The target is DNA-3-methyladenine glycosylase II from Marinobacter: MQQKTITDETLRMGVDVLAERDSDLYRIRDRLGYPPLWAREPGFASLVHIILEQQVSIKAAATMFQRLASHLGSVTPELVQKAGESELRQVGLTRQKARYCVELANRVASGALELSKLDSLDDAQGRSHLLDIPGLGPWTVDVYYMMALRRANVWPQGDLALASALQDIKQLEARPTRDEQLVFAEQWKPWRAVAARMLWMHYLDARGQ

The starting design is a 73-residue minibinder: MDNEDFYEQLRKFFRALRKAEKAIKNGRPFDEPFKEVRKEFLKLLKYASPEQRKALRKLFLKVLREMISARNQ

Folding the sequences together gives this model.
Amino acid sequence: MQQKTITDETLRMGVDVLAERDSDLYRIRDRLGYPPLWAREPGFASLVHIILEQQVSIKAAATMFQRLASHLGSVTPELVQKAGESELRQVGLTRQKARYCVELANRVASGALELSKLDSLDDAQGRSHLLDIPGLGPWTVDVYYMMALRRANVWPQGDLALASALQDIKQLEARPTRDEQLVFAEQWKPWRAVAARMLWMHYLDARGQ
Amino acid sequence: MDNEDFYEQLRKFFRALRKAEKAIKNGRPFDEPFKEVRKEFLKLLKYASPEQRKALRKLFLKVLREMISARNQ
């Protein structure tokens, strides 16, 4: 059975399944319990938020998103288009992130990208549509599918926190490369996004969060 | 073999990969490190799912290409 999306209930099921399969994940559950769902609303504002999270802390990105939302009134394609790159930079976005947000807004506002339809499209198709947009690399798209569309079996590519957590719990001498991570993550199908949440929780705990 | 044993074999394979890559990079003899990579790779293939085999082959072929390139220098 393919578990496409998760709820609070199926997240708990996935954690329990993974803990029985993998003693390191068992120890995470035993020590820390169940990770939060970390759900986000599907749509444009969530993609902008994830763009802001690129290469910065979750806290720094949240601060920047709140500043942007306060400045614009709401984070919509129309308001981002109206503001333009210059205004977004005045709010505090980097030149590159401001450009990404405006480009995304243009695609959504024109109808070239229909965000409301991604949930019902084949995920490979939907991912392809997002990946065509400048600034939406594999990590950003994977996080959107995990957090906003709540897909159960996404493994986020290029996530340094996951790589570090995996190194730690599996006692690897170096941070695992993408291909090395995939060997571990295969054992966690069809719950790879649940495993990722457990690893993120472990990572945050180790840093005093 | 249970998952814990598989993960232990995986750690051995990754260690062997890093040793071989380091030897190649530093211009040191790499035939023995590569034999270890091949040995650990073959052990893992016995228990790997088809998807795991694909990922493991990719890792093995990467070091094999590096070794061939170094020999042709």
């Amino acid at each position: 059975m393919q578990q496409k999306t998760i709820t609070d209930e199926t997240l708990r099921m996935g954690v329990d399944v993974l803990a029985e399969r993998d003693s390191d994940l068992y120890r995470i559950r035993d020590r820390l319990g169940y990770p939060p769902l970390w759900a986000r609303e599907p749509g444009f504002a969530s993609l902008v938020h994830i763009i802001l999270e690129q290469q910065v802390s979750i806290k720094a990105a949240a601060t920047m998103f709140q500043r942007l939302a306060s400045h614009l009134g709401s984070v919509t394609p129309e308001l981002v288009q109206k503001a333009g790159e210059s205004e977004l930079r005045q709010v505090g976005l980097t030149r590159q992130k401001a450009r990404y947000c405006v480009e995304l807004a243009n695609r959504v506002a024109s109808g070239a990208l229909e965000l409301s339809k991604l949930d019902s499209l084949d995920d490979a198709q939907g991912r392809s549509h997002l990946l065509d947009i400048p600034g939406l690399g594999p990590w950003t798209v994977d996080v959107y599918y995990m957090m906003a569309l709540r897909r159960a079996n996404v493994w986020p590519q290029g996530d340094l926190a996951l790589a570090s957590a995996l190194q730690d719990i599996k006692q690897l001498e170096a941070r695992p490369t993408r291909d090395e991570q995939l060997v571990f993550a295969e054992q966690w199908k069809p719950w790879r996004a649940v495993a990722a949440r457990m690893l993120w929780m472990h990572y945050l705990d180790a840093r005093g969060q | 073999m249970d998952n814990e044993d598989f993960y232990e074999q995986l750690r051995k394979f990754f260690r062997a990969l890093r040793k071989a890559e380091k030897a190649i990079k530093n211009g040191r003899p790499f035939d023995e490190p590569f034999k270890e990579v091949r040995k650990e790779f073959l052990k893992l293939l016995k228990y790997a799912s088809p998807e795991q085999r694909k990922a493991l082959r990719k890792l093995f072929l990467k070091v094999l290409r590096e070794m061939i390139s170094a020999r042709n220098q």

The site combines target residues 21 to 24 with a loop and helix spanning 170 to 187; all other residues named belong to the binder. Nonpolar Leu172, Val183 and Phe184 lie among acidic Asp22, Glu173, Asp179, Glu180 and Glu186, and the binder meets them with helices 1 and 3. Every structure and binding outcome here is computed, not measured. Each step modifies the parent, the best design so far.

## Step 1: positions 7, 18 and 55

The substitutions are Tyr7 to Trp, Arg18 to Lys and Ala55 to Lys. Tyr7 hydrogen-bonds to Asp22 and lies against Lys170, Phe184 and Gln187, Arg18 pairs with Glu180, and Ala55 grazes Asp179 and Val183.

The predicted effect is strongly negative, and no reliable binding arrangement emerges. Larger side chains at 7 and 55 may crowd the interface, but no single culprit can be identified.

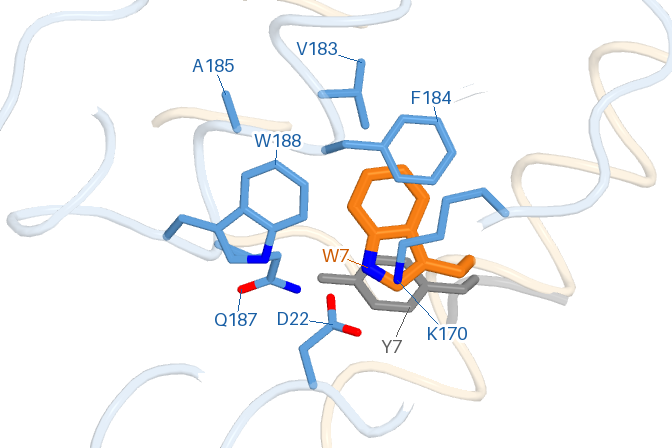
Tyr7 to Trp overlaid on the parent's pose near Asp22, Lys170 and Phe184, with the old side chain gray, the new orange and target residues blue. Here and below, any dashes link polar atoms that lie close in one sampled model; only those that persist from model to model count as bonds in the text.

## Step 2: position 51

Glu51, on helix 3, rests against the target's Glu186 and is changed to Gly.

The variant is expected to be a much stronger binder and becomes the parent. Gly51 only brushes Glu186, Ala55 settles onto Val183, and Gln52 loses its hydrogen bond to the Val183 backbone. Removing one of two neighboring carboxylates probably relieves repulsion, and the lost bulk may help the helix seat.

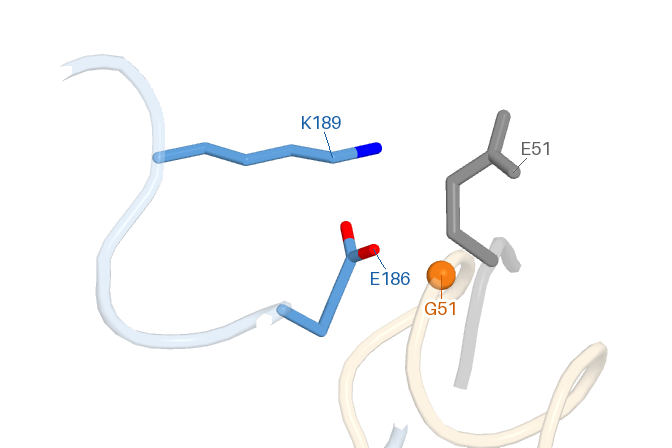
Glu51 to Gly, with target Glu186 and Lys189.

## Step 3: positions 11, 58 and 59

This step takes Arg11 to Phe, Lys58 to Arg and Leu59 to Glu. Arg11 hydrogen-bonds to the Lys170 backbone, Lys58 pairs with Asp179, and Leu59 leans on Asp179 and Glu180.

The design comes out far behind in the prediction, with its placement uncertain. Phenylalanine has no side-chain hydrogen-bond donor, and Glu59 would face two acids; either could contribute.

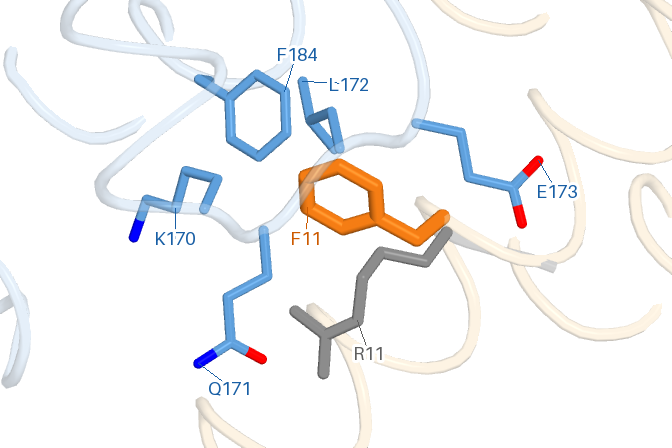
Arg11 to Phe overlaid on the parent's pose, beside target residues Lys170 to Glu173.

## Step 4: positions 6 and 52

Phe6 to Leu alters a residue that began against Val183 but now lacks a lasting target contact. Gln52 to Ser shortens one that touches Glu186.

The calculation heavily disfavors the pair and finds no dependable pose. Serine may be too short to reach Glu186, though the two effects are not separated.

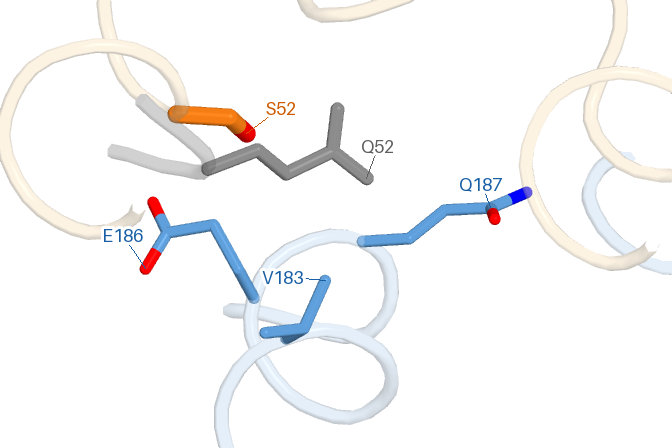
Gln52 to Ser overlaid on the parent's pose, near target Val183, Glu186 and Gln187.

## Step 5: positions 15, 17 and 58

Arg15 to Asn and Lys58 to Asn replace the salt-bridge partners of Glu173 and Asp179. Leu17 to His changes a residue just within reach of Glu180.

The variant is predicted to bind much worse. Asn15 still touches Glu173, but His17 and Asn58 make no lasting target contact, and Phe14 loses Leu172. Giving up both salt bridges on so acidic a surface is a plausible cause.

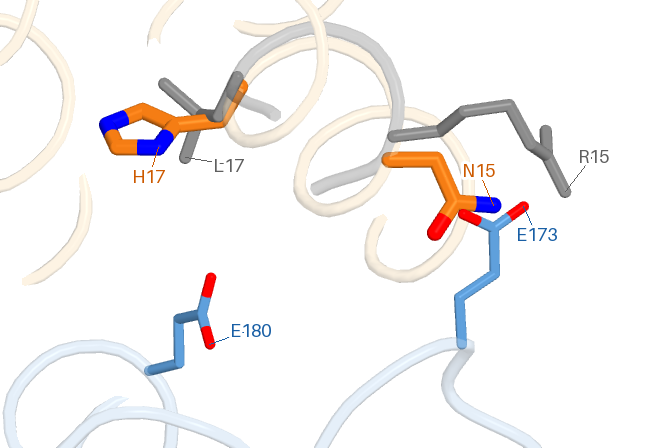
Arg15 to Asn and Leu17 to His, with target Glu173 and Glu180.

## Step 6: position 11

Arg11 to Gln is made alone. The arginine lies along Gln171 and Leu172 while bonding to the Lys170 backbone.

The predicted effect is negative. Gln11 bonds to the backbone of Gln171 and Glu173 instead, while Asn3, Glu4 and Tyr7 lose their hydrogen bonds to Arg21, Ser23 and Asp22. Arginine's reach and charge may hold helix 1 where its first turns can engage the target.

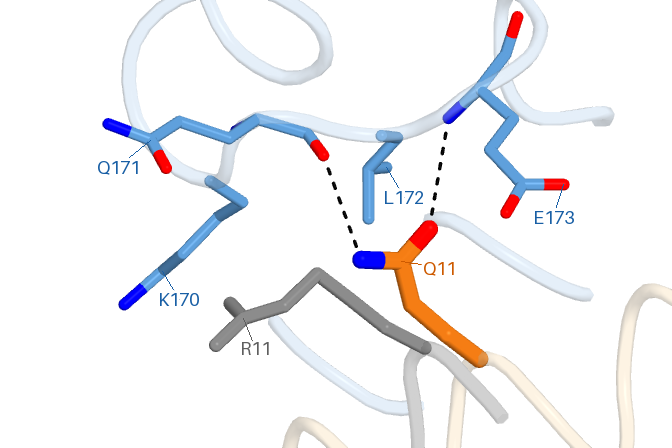
Arg11 to Gln, along the target stretch from Lys170 to Glu173.

## Step 7: position 55

Ala55, whose methyl group sits on the target's Val183, is changed to Asn.

The result is expected to be a weaker binder. Asn55 contacts Leu182 and Val183 and adds a hydrogen bond to the Leu182 backbone. That bond may not repay the cost of stripping water from an amide and fitting it into a snug, nonpolar spot.

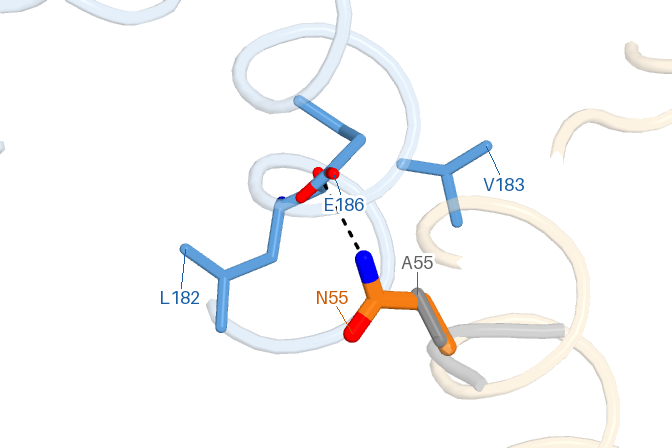
Ala55 to Asn, with target Leu182, Val183 and Glu186.

## Step 8: positions 7, 17 and 28

The substitutions are Tyr7 to Asp, Leu17 to Ile and Arg28 to Glu. Tyr7 bonds to Asp22 and touches Lys170 and Phe184, Leu17 skims Glu180, and Arg28 sits in a loop without lasting target contact.

This combination is favored by the calculation, and all three are carried forward. Asp7 forms a salt bridge with Lys170, while Ile17 and Glu28 stay clear of the target. Asn3 and Glu4 gain contact with Asp22 and Ser23, though Asn3 loses its bond to Arg21. The new charge pair may outweigh Asp7's closeness to acidic Asp22 and Asp24, but its share is not isolated.

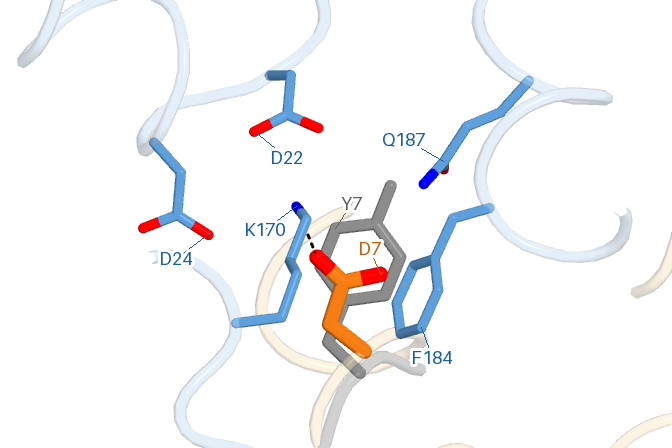
Tyr7 to Asp, among target Asp22, Asp24, Lys170 and Phe184.

## Step 9: positions 15 and 59

Arg15 to His replaces Glu173's salt-bridge partner, and Leu59 to Val trims the side chain against Asp179 and Glu180.

The pair comes out ahead in the prediction and joins the parent. His15 hydrogen-bonds to Glu173, Val59 keeps both neighbors, Arg18 reaches Glu173, and Asn3 bonds to Ser23. Arg11 loses Leu172, and the Lys58 salt bridge disappears. Shorter side chains may let the helices settle more comfortably, although neither substitution can be credited alone.

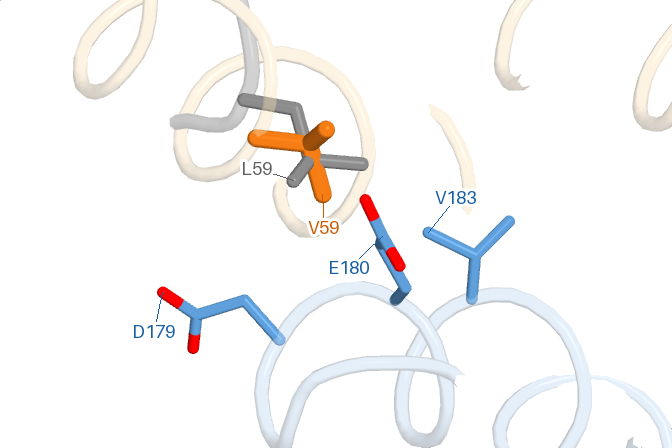
Leu59 to Val, with target Asp179, Glu180 and Val183.

## Step 10: positions 6, 12 and 15

Here the changes are Phe6 to Leu, Lys12 to Ile and His15 to Lys. Only His15, bonded to Glu173, has a lasting target contact.

The design is predicted to bind worse. Lys15 forms a salt bridge with Glu173, Leu6 touches Gln187, and Ile12 stays off the target. However, Asn3, Phe14 and Arg18 lose their contacts with Ser23, Leu172 and Glu173 respectively, which may offset the gains.

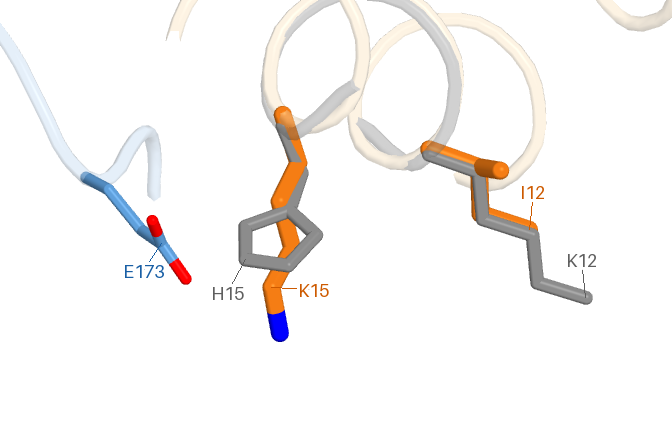
His15 to Lys and Lys12 to Ile, with target Glu173.

## Step 11: positions 11 and 56

Arg11 to Glu reverses the charge beside Gln171 and the Lys170 backbone. Leu56 to Trp enlarges a residue resting on Val183.

The calculation strongly disfavors this variant and cannot place it reliably. Glutamate cannot donate arginine's hydrogen bond, and tryptophan may overfill the space at Val183.

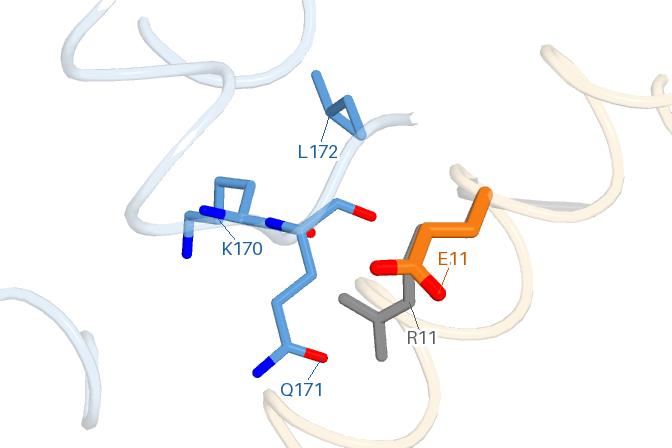
Arg11 to Glu overlaid on the parent's pose, near target Lys170, Gln171 and Leu172.

## Step 12: position 63

Val63 to Ala shrinks a helix 3 residue with no persistent target contact.

Predicted binding is essentially unchanged, so the parent stays. Ala63 is also off the interface, and although Phe14 loses Leu172, that loss seems tolerable here.

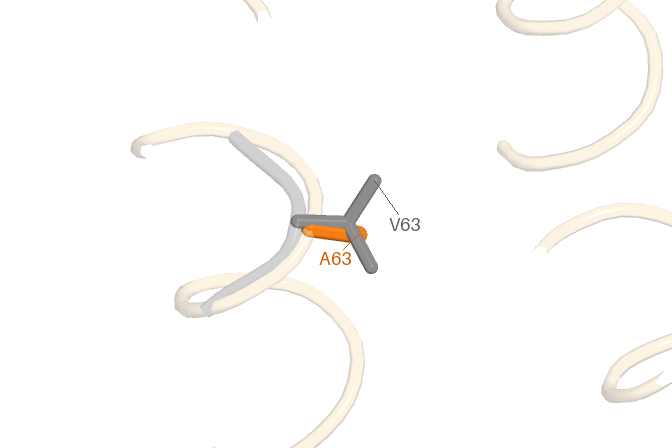
Val63 to Ala, with no target residue close enough to show.

## Step 13: position 61

Leu61, also on helix 3 and clear of the target, becomes Ala.

The design comes out level in the prediction and is not adopted. Alanine suits helices and makes no target contact here, which probably explains the indifference.

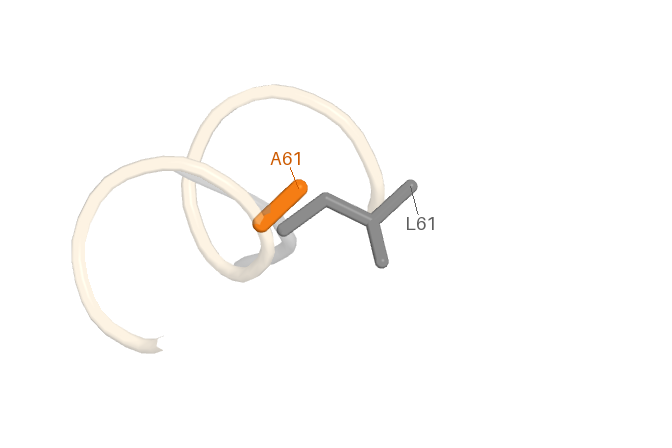
Leu61 to Ala, with no target residue within drawing range.

## Step 14: positions 15, 55 and 63

His15 to Lys, Ala55 to Asn and Val63 to Ala are combined. His15 bonds to Glu173, Ala55 touches Val183, and Val63 is off the interface.

A much weaker binder is expected. Asn55 again bonds to the Leu182 backbone, Lys15 only grazes Glu173, Arg18 loses that residue, and Ala63 remains distant. The cost of Asn55 seen in step 7 may be compounded by a looser hold on Glu173.

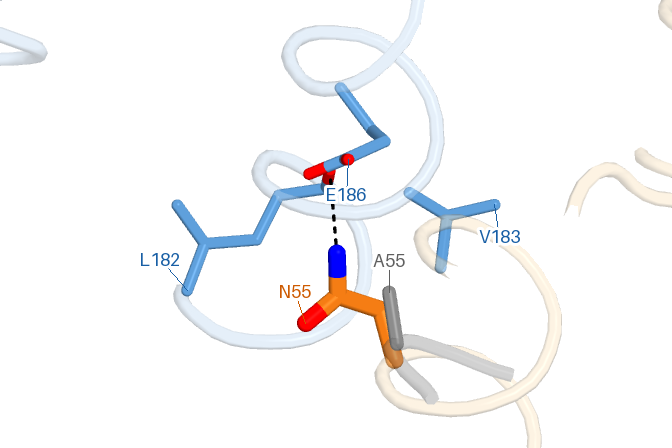
Ala55 to Asn, beside target Leu182, Val183 and Glu186.

## Step 15: position 6

Phe6 to Leu is now made alone, at a position without persistent target contact.

The predicted effect is negative. Leu6 merely brushes Gln187, so the contacts do not explain the result. The aromatic ring may support the binder's own helix packing.

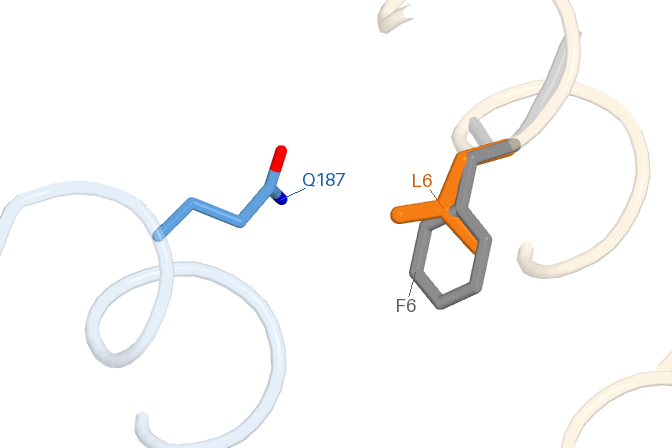
Phe6 to Leu, with target Gln187.

## Step 16: positions 6 and 15

Phe6 to Leu, at the margin of the interface, accompanies His15 to Lys, which replaces the hydrogen-bond partner of Glu173.

The variant falls behind in the prediction. Leu6 touches Gln187 and Lys15 pairs with Glu173, while Arg18 again loses Glu173. Leu6 could account for the decline by itself, and the salt bridge does not rescue it.

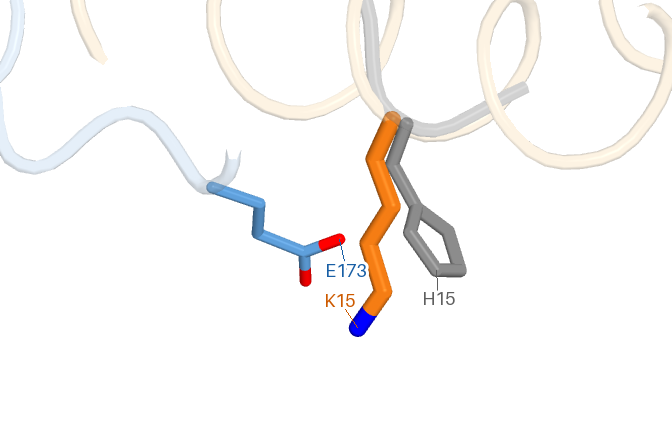
His15 to Lys, with target Glu173.

## Step 17: positions 6 and 71

Phe6 to Leu is paired with Arg71 to Leu, near the end of helix 3. Neither original residue holds a target contact.

This design is predicted to bind worse. Neither leucine engages the target; Ala55 gains Leu182, but Asn3 loses its bond to Ser23 and Phe14 loses Leu172. Leu6 is the likelier cause, given step 15.

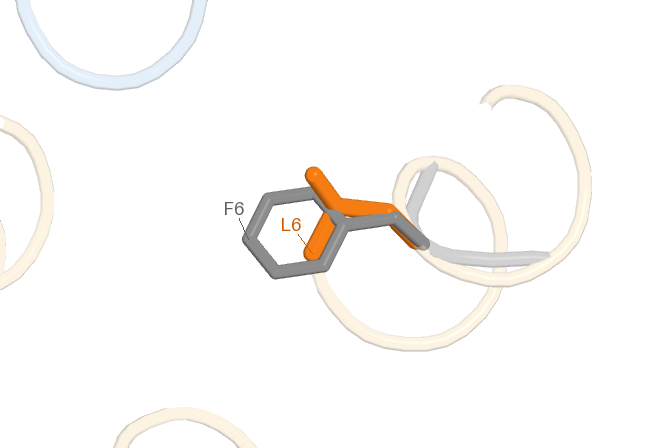
Phe6 to Leu, with no target residue near enough to appear.

## The resulting design

The best design overall comes from step 9: MDNEDFDEQLRKFFHAIRKAEKAIKNGEPFDEPFKEVRKEFLKLLKYASPGQRKALRKVFLKVLREMISARNQ

It carries Tyr7 to Asp, Arg15 to His, Leu17 to Ile, Arg28 to Glu, Glu51 to Gly and Leu59 to Val. It is predicted to bind far better than the starting design, with a confidently modelled interface.

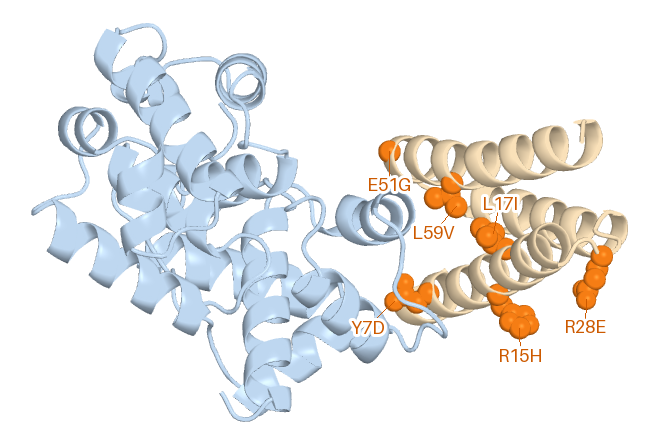
The final complex, with the target pale blue, the binder pale orange and the substituted side chains as orange spheres.

The predictions favor a nonpolar center, with binder Leu10, Phe14, Ala55 and Leu56 covering the target's Leu172, Val183 and Phe184. Around it, the preferred design uses Asn3 and Glu4 to hydrogen-bond to Ser23, Arg11 to reach the Lys170 backbone, Arg18 to pair with Glu180, and Gln52 to touch Glu186. An acid at 7 facing Lys170, histidine at 15 facing Glu173 and compact valine at 59 are also favored, though only in combination with other substitutions.

The clearest predicted gain comes from replacing the acid opposite Glu186 with glycine at 51. The calculations argue against a larger polar residue at 55, giving up arginine at 11, and replacing Phe6 with leucine despite its lack of lasting target contact. They favor a new hydrogen bond or salt bridge only when the surrounding fit appears able to accommodate it.